# Reading the binder interface on the chemoreceptor deamidase CheD

The binder covers a patch of strands and loops on the probable chemoreceptor glutamine deamidase CheD from Desulfosporosinus, including the target's C-terminal tail. It is a helical minibinder of 63 residues.

Target sequence: MNKIIGIGEYAISQNAEDVLKTFALASCVAVTAYSPVLKVAGMIHIALPDPLDREDGKRRPGYYATTGVPLLIKRMGAEFECGIKDLQIKVYGGALSVRADDFFKIGPRNLLAVRDTLASMNLKIMEAQVGGTLSRSIAMDVRTGSISMTTLQINF

Starting binder: MSKKEKEKKQKAFTKQLLKQYGEENAARIVWDLSIQLGLKEFREYVEENFPELKKYFEKLKKR

Predicted complex (target, then binder):
Amino acid sequence: MNKIIGIGEYAISQNAEDVLKTFALASCVAVTAYSPVLKVAGMIHIALPDPLDREDGKRRPGYYATTGVPLLIKRMGAEFECGIKDLQIKVYGGALSVRADDFFKIGPRNLLAVRDTLASMNLKIMEAQVGGTLSRSIAMDVRTGSISMTTLQINF
Amino acid sequence: MSKKEKEKKQKAFTKQLLKQYGEENAARIVWDLSIQLGLKEFREYVEENFPELKKYFEKLKKR
Repeated sequence: MNKIIGIGEYAISQNAEDVLKTFALASCVAVTAYSPVLKVAGMIHIALPDPLDREDGKRRPGYYATTGVPLLIKRMGAEFECGIKDLQIKVYGGALSVRADDFFKIGPRNLLAVRDTLASMNLKIMEAQVGGTLSRSIAMDVRTGSISMTTLQINF
Repeated sequence: MSKKEKEKKQKAFTKQLLKQYGEENAARIVWDLSIQLGLKEFREYVEENFPELKKYFEKLKKR
């Protein structure tokens, strides 16, 4: 079954027939986690580095790198007993804006926050397809943890 | 870029999304990109000119 993950959302699955999908990662960053031992896959679609407001971070923890990445990992551990040492972590997105007036540099800021948060949890990134000027969409096969990626150019 | 040129590109892009992903996923992609890139006018253009996507935008607004 295709499980579509939008901005600030996450999903975890151990169903070998599931595919976790997220689309249109421009400045947003997807973080995937896979346990090859338990065949458990997780995906989160991060929108911003850090909440400005503690209450918003509690209300929408999946929106922010600093709350959303720990949320994904902790839920995989709590729900499926995935050991943190067994998780294969991959990161996608965080593109630079293709628009000339990108004053906020959201993509690079998201990438830095995701990297720092993962490092604080002693998680190494196995693969990264990040930066650049194209948006990315990914599909993660729950059976194998394999990820396919496509790109889209935004020229308007 | 003129408004007319921008809308022509937005139309072509949306048609490609529909062909590749179907209605529901195309609407999700338009929605997510409009947020990430600050392109509210793109979302409004699509809602006005692709009425088959309107029901999906209404679902996304409730989230």

Every structure and every effect on binding described here is a computer prediction, not a measurement. Each variant carries one substitution and is compared with the reference, meaning the best design up to that point.

## Around the target's F23 and E9

Q: Binder N25, in helix 2, rests against target F23. Is N25→E predicted to be favourable or unfavourable for binding?

A: Favourable, and it enters the reference. The glutamate still touches F23 and forms a salt bridge with target K21, a charge pairing that probably explains the gain. Elsewhere, binder L17 and E24 reach target L152 and I4 respectively, while binder K9 leaves target F156.

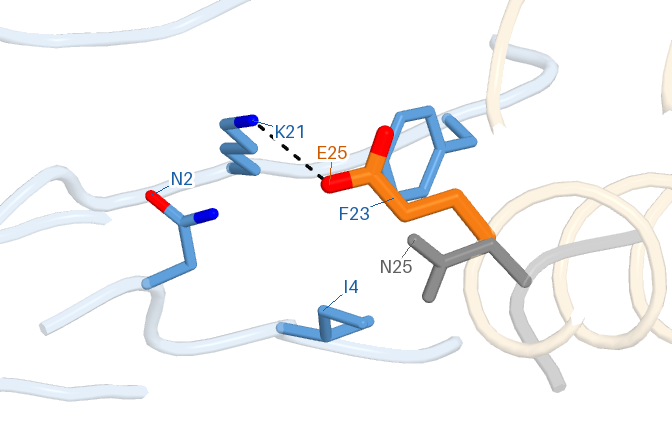
N25→E beside target K21 and F23, with the old side chain gray, the new one orange and the target's residues blue. In every panel, a dashed line is a polar contact in that particular model; the discussion ignores those that don't recur across predictions.

Q: Binder Y21, in helix 1, lies against target F23 and hydrogen-bonds to target T150. True or false: with Y21→M, the binder is expected to bind less well than the reference.

A: True, so the tyrosine stays. Methionine makes no lasting contact with the target. It has neither a ring to set against F23 nor a hydroxyl for T150, and either loss could matter.

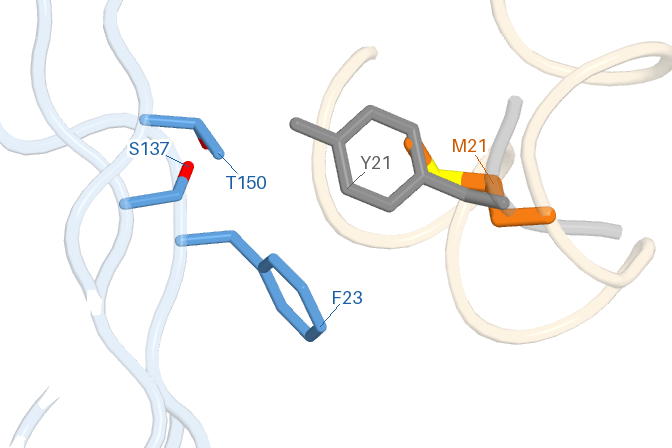
Y21→M with target F23, S137 and T150.

Q: Binder R63, the last residue of the chain, forms a salt bridge with target E9. Is the R63→H variant a stronger binder in the model?

A: Yes, stronger, and it becomes the reference. Histidine keeps E9 as a partner through a hydrogen bond. The contacts alone do not explain why this should beat a salt bridge.

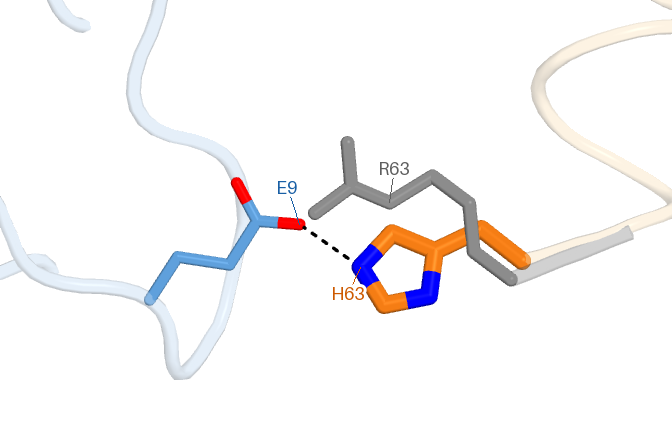
R63→H with target E9.

## The target's tail and its first strand

Q: Binder F13, in helix 1, sits against I154 and F156 of the target's tail. Is the F13→H variant predicted to lose affinity?

A: Yes, by a large margin, and it is discarded. Histidine touches target L152 and F156 but no longer I154. A polar ring is probably a poor match for these oily side chains.

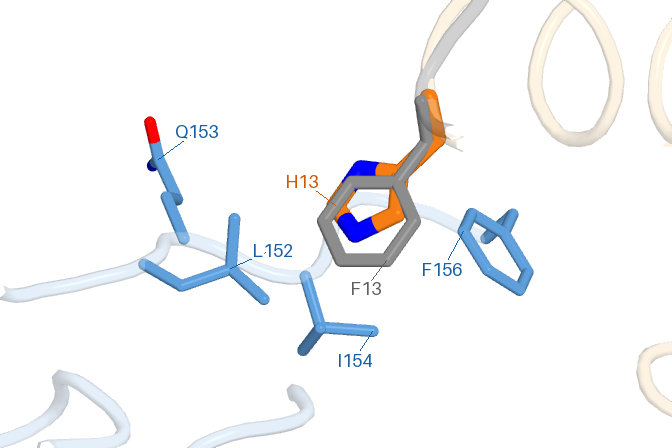
F13→H among target L152, I154 and F156.

Q: Binder K9, also in helix 1, leans on target N155. Should K9→N be considered a gain-of-binding variant in the model?

A: No, it is predicted to lose binding, and lysine remains. Asparagine touches target N155 and F156 and hydrogen-bonds to the N155 backbone, and binder L39 also reaches F156. These added contacts do not account for a decline. Lysine's positive charge may be useful so close to the target's C-terminus.

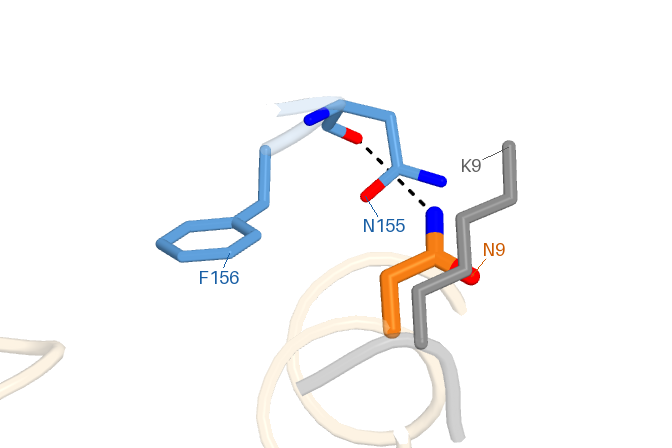
K9→N beside target N155 and F156.

Q: Binder R28, in helix 2, lies across target I4 and F23. What is expected to happen to binding with R28→K?

A: It probably deteriorates, so the reference is unchanged. Lysine has the same charge and touches the same residues. The difference may be shape, since arginine ends in a broad, flat group that can cover more of a nonpolar surface.

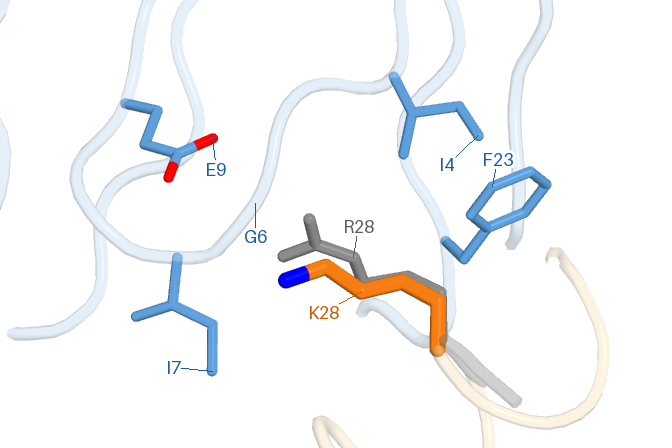
R28→K with target I4, G6 and F23.

Q: Binder L39, in the loop after helix 2, touches target R99. Is L39→Y favourable or unfavourable for predicted binding?

A: Unfavourable, and leucine is kept. Tyrosine stays on R99 and extends to target F156, so no lost contact explains the result. The ring may be an awkward fit in this loop.

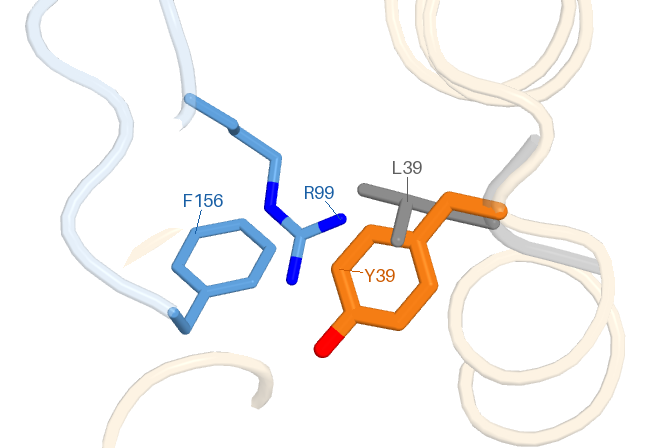
L39→Y with target R99 and F156.

Q: Binder K9 still rests on target N155. True or false: with K9→L, modelled binding falls below that of the reference.

A: True, far below, and the variant is dropped. The model cannot place this binder on the target with any confidence, so its contacts cannot be interpreted. Leucine and asparagine both remove the positive charge, which fits a role for that charge without proving one.

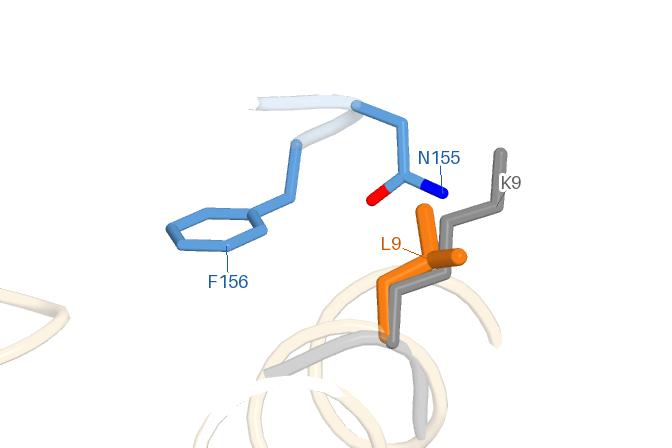
K9→L near target N155 and F156, with the variant overlaid on the reference's pose.

Q: Binder R28 continues to cover target I4 and F23. Is the R28→W variant expected to be a stronger binder?

A: Yes, stronger, and tryptophan joins the reference. It holds I4 and F23 and spreads onto target G6, while binder I29 gains target L152. Glycine has no side chain, leaving room for a flat ring. With the lysine result, this suggests that a broad surface matters more here than charge.

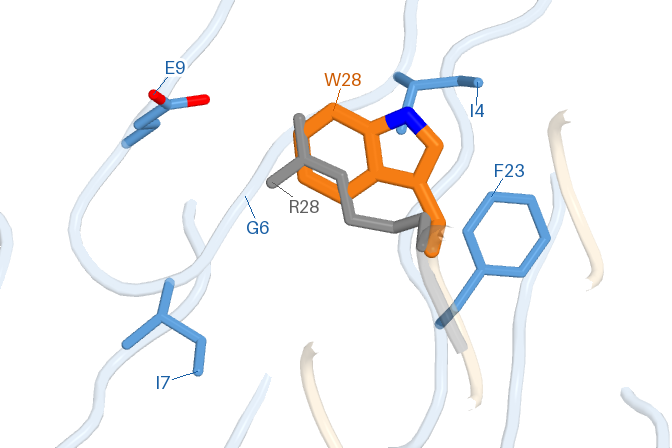
R28→W over target I4, G6 and F23.

Q: Binder K6, early in helix 1, only grazes target F156. Does the K6→L variant lose affinity in the prediction?

A: No, predicted affinity is about preserved, and with no gain the reference keeps lysine. Leucine does settle against F156, but extra nonpolar contact at this edge of the interface seems to add little.

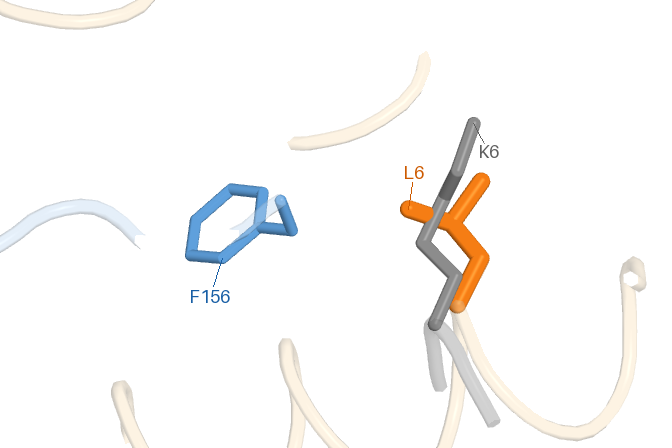
K6→L beside target F156.

Q: Binder L37, at the end of helix 2, contacts target V98, R99 and I154. Does the model make L37→F a gain-of-binding variant?

A: No, it loses binding in the model and is set aside. Phenylalanine keeps V98 and R99 but exchanges I154 for target A26, and binder Q36 no longer rests on A26. The larger ring may crowd its neighbour.

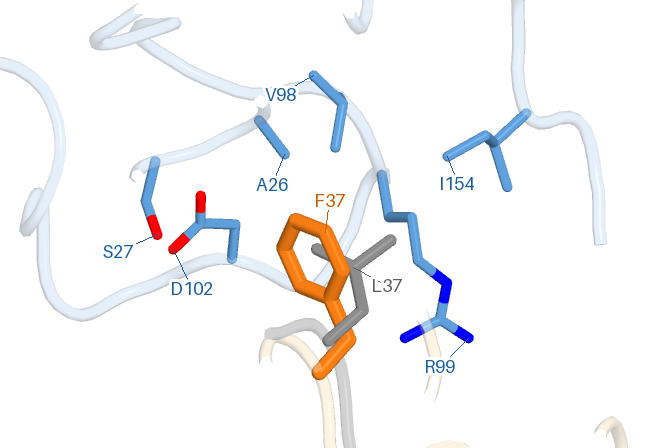
L37→F among target A26, V98, R99 and I154.

Q: Binder F13 now lies against target L152, I154 and F156. What happens to predicted binding with F13→M?

A: It probably stays level, so phenylalanine is retained. Methionine reaches the same residues, although binder I29 loses target L152 and binder L37 gains target A26. Taken with histidine, this suggests that the position needs a sizeable hydrophobic side chain, which need not be aromatic.

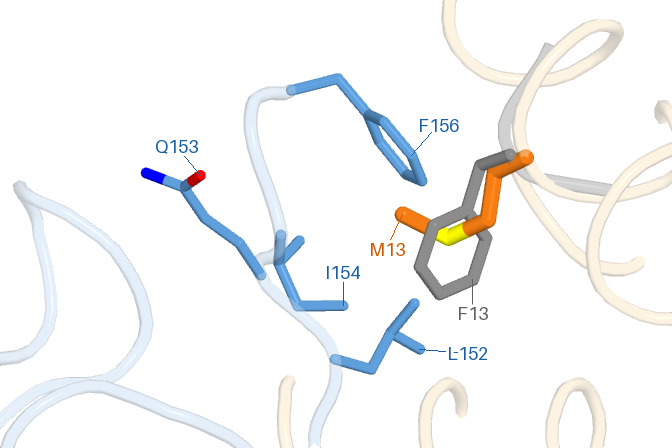
F13→M among target L152, I154 and F156.

## The target's A24 region and the nearby strands

Q: Binder L33, in helix 2, touches target A24 and I154. Is L33→E computed to be favourable or unfavourable for binding?

A: Neither; it looks neutral and is not adopted. Glutamate keeps these contacts and hydrogen-bonds to target S135, while binder L39 reaches target F156. The new bond may offset the cost of putting a charge beside nonpolar residues.

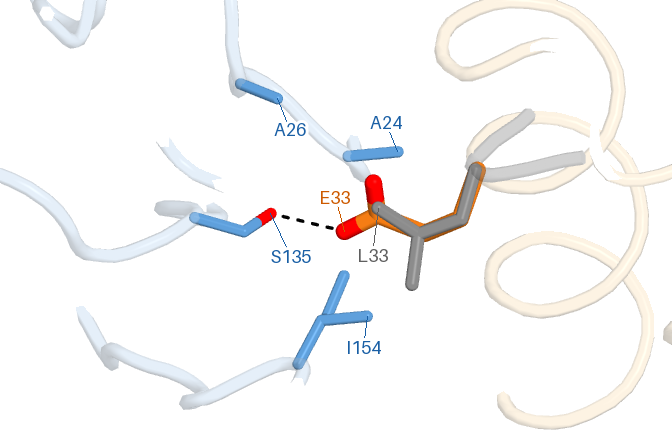
L33→E with target A24, S135 and I154.

Q: Binder L33 remains against target A24 and I154. True or false: with L33→N, the binder is predicted to hold the target less well.

A: True, so leucine stays. Asparagine has the same partners as glutamate, including the bond to target S135. However, binder K9, I29 and I35 lose target N155, L152 and I7 respectively. The bond alone is evidently insufficient, and asparagine may offer too little carbon chain for packing, or suit the helix less well than leucine and glutamate do.

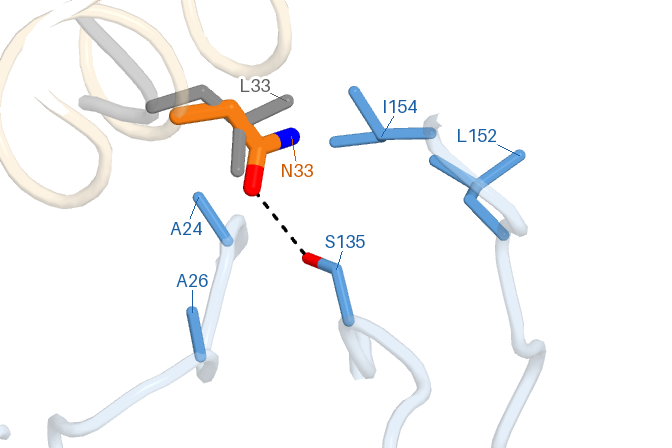
L33→N with target A24, S135 and I154.

Q: Binder D32, in the middle of helix 2, rests on target I7. Is the D32→Y variant a stronger binder by prediction?

A: No, it is predicted to be much weaker and is rejected. Tyrosine touches target G6 and I7, but binder W28 loses G6, binder I35 loses I7 and binder E24 loses target I4. The bulky ring probably displaces its neighbours from the target.

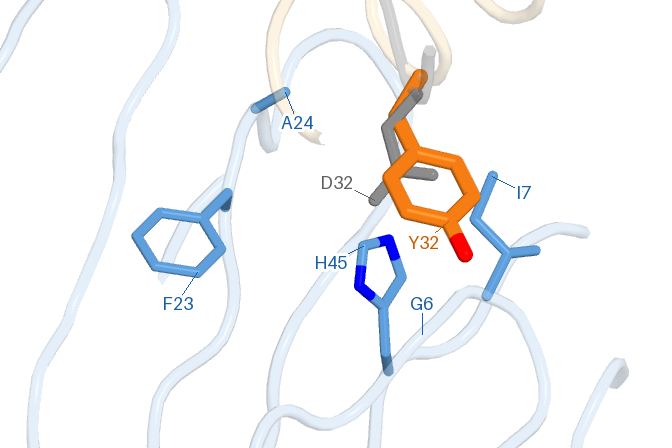
D32→Y near target G6, I7 and F23.

Q: Binder D32 still sits on target I7. Is the D32→N variant expected to lose affinity?

A: No, it gains predicted affinity and becomes the reference. Asparagine keeps I7 and hydrogen-bonds to the backbone of target F23, and binder I29 comes against target A24. The amide is about the size of aspartate but is uncharged and can donate a hydrogen bond. That probably suits a site where tyrosine appears too large.

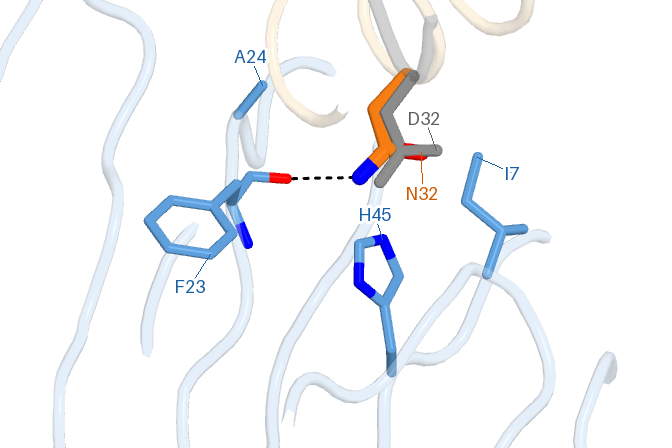
D32→N with target I7, F23 and A24.

Q: Binder I29, in helix 2, nestles against target F23, A24 and L152. Should I29→A count as a predicted gain-of-binding variant?

A: No, it is expected to lose binding, and isoleucine is kept. Alanine only brushes F23 and A24, probably leaving a gap in the hydrophobic centre. New contacts from binder Q16, L37 and L39, to target L152, I154 and F156 respectively, do not make up for it.

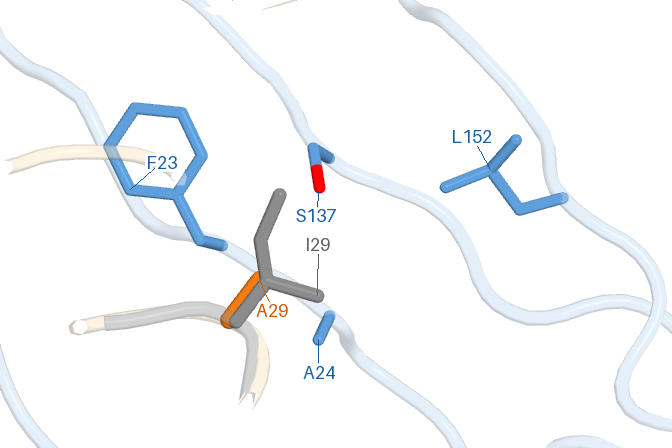
I29→A among target F23, A24 and L152.

Q: Binder Q20, late in helix 1, makes only glancing contact with target T150 and L152. What happens to modelled binding with Q20→K?

A: It probably stays level, and the reference stands. Lysine lies on T150 and hydrogen-bonds to the backbone of target T151. A bond made by a flexible side chain at the rim may be worth little, because water competes for it.

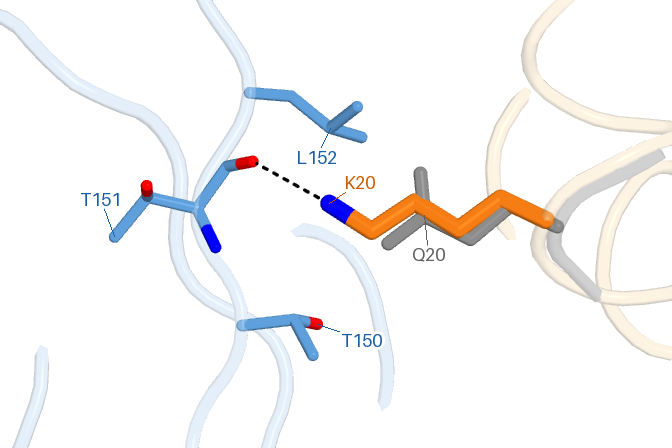
Q20→K beside target T150, T151 and L152.

Q: Binder Q36, in helix 2, hydrogen-bonds to the backbone of target A24, A26, S27 and C28, and rests against A26 and C28. Is Q36→Y predicted to be favourable or unfavourable for binding?

A: Unfavourable, so glutamine remains. Tyrosine touches target I7, C28 and H45 and hydrogen-bonds to H45, but the backbone bonds disappear and binder I29 loses target A24. Glutamine's amide can donate and accept hydrogen bonds in a network that a hydroxyl probably cannot reproduce.

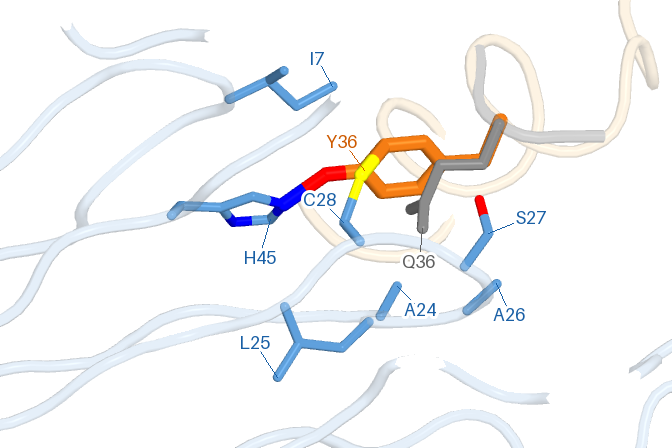
Q36→Y with target I7, A24, A26, S27, C28 and H45.

## The whole interface

The best design carries N25→E, R63→H, R28→W and D32→N. It is predicted to bind far better than the starting design, and its interface is modelled with confidence.

Final binder: MSKKEKEKKQKAFTKQLLKQYGEEEAAWIVWNLSIQLGLKEFREYVEENFPELKKYFEKLKKH

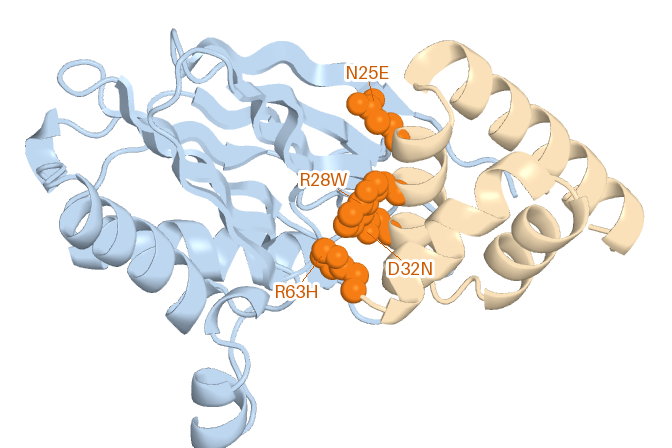
The final complex, with the target pale blue, the binder pale orange and the side chains that differ from the start as orange spheres.

## What this target wants from a binder

The predictions favour hydrophobic cover for the target's F23, A24, L152, I154 and F156. On the binder, that means phenylalanine or methionine at 13, isoleucine at 29 and tyrosine at 21, whose hydroxyl also reaches target T150. Binder position 28 does best with a broad, flat tryptophan over target I4, G6 and F23. Binder position 33 accepts leucine or glutamate.

The favoured polar groups have specific partners. Binder Q36 bonds to the target backbone from A24 to C28, and binder N32 to the backbone of target F23. Binder E25 pairs with target K21, and binder H63 with target E9. Lysine is preferred at binder position 9, beside the target's tail, while the substitutions tried at binder positions 6 and 20 make little difference.

The predictions argue against bulky rings at binder positions 32, 36, 37 and 39, and against histidine at 13, methionine at 21, lysine at 28, alanine at 29 and asparagine at 33. Removing the lysine at 9 is also disfavoured. An added contact often brings no predicted gain, so judge each substitution by what it and its neighbours give up as well.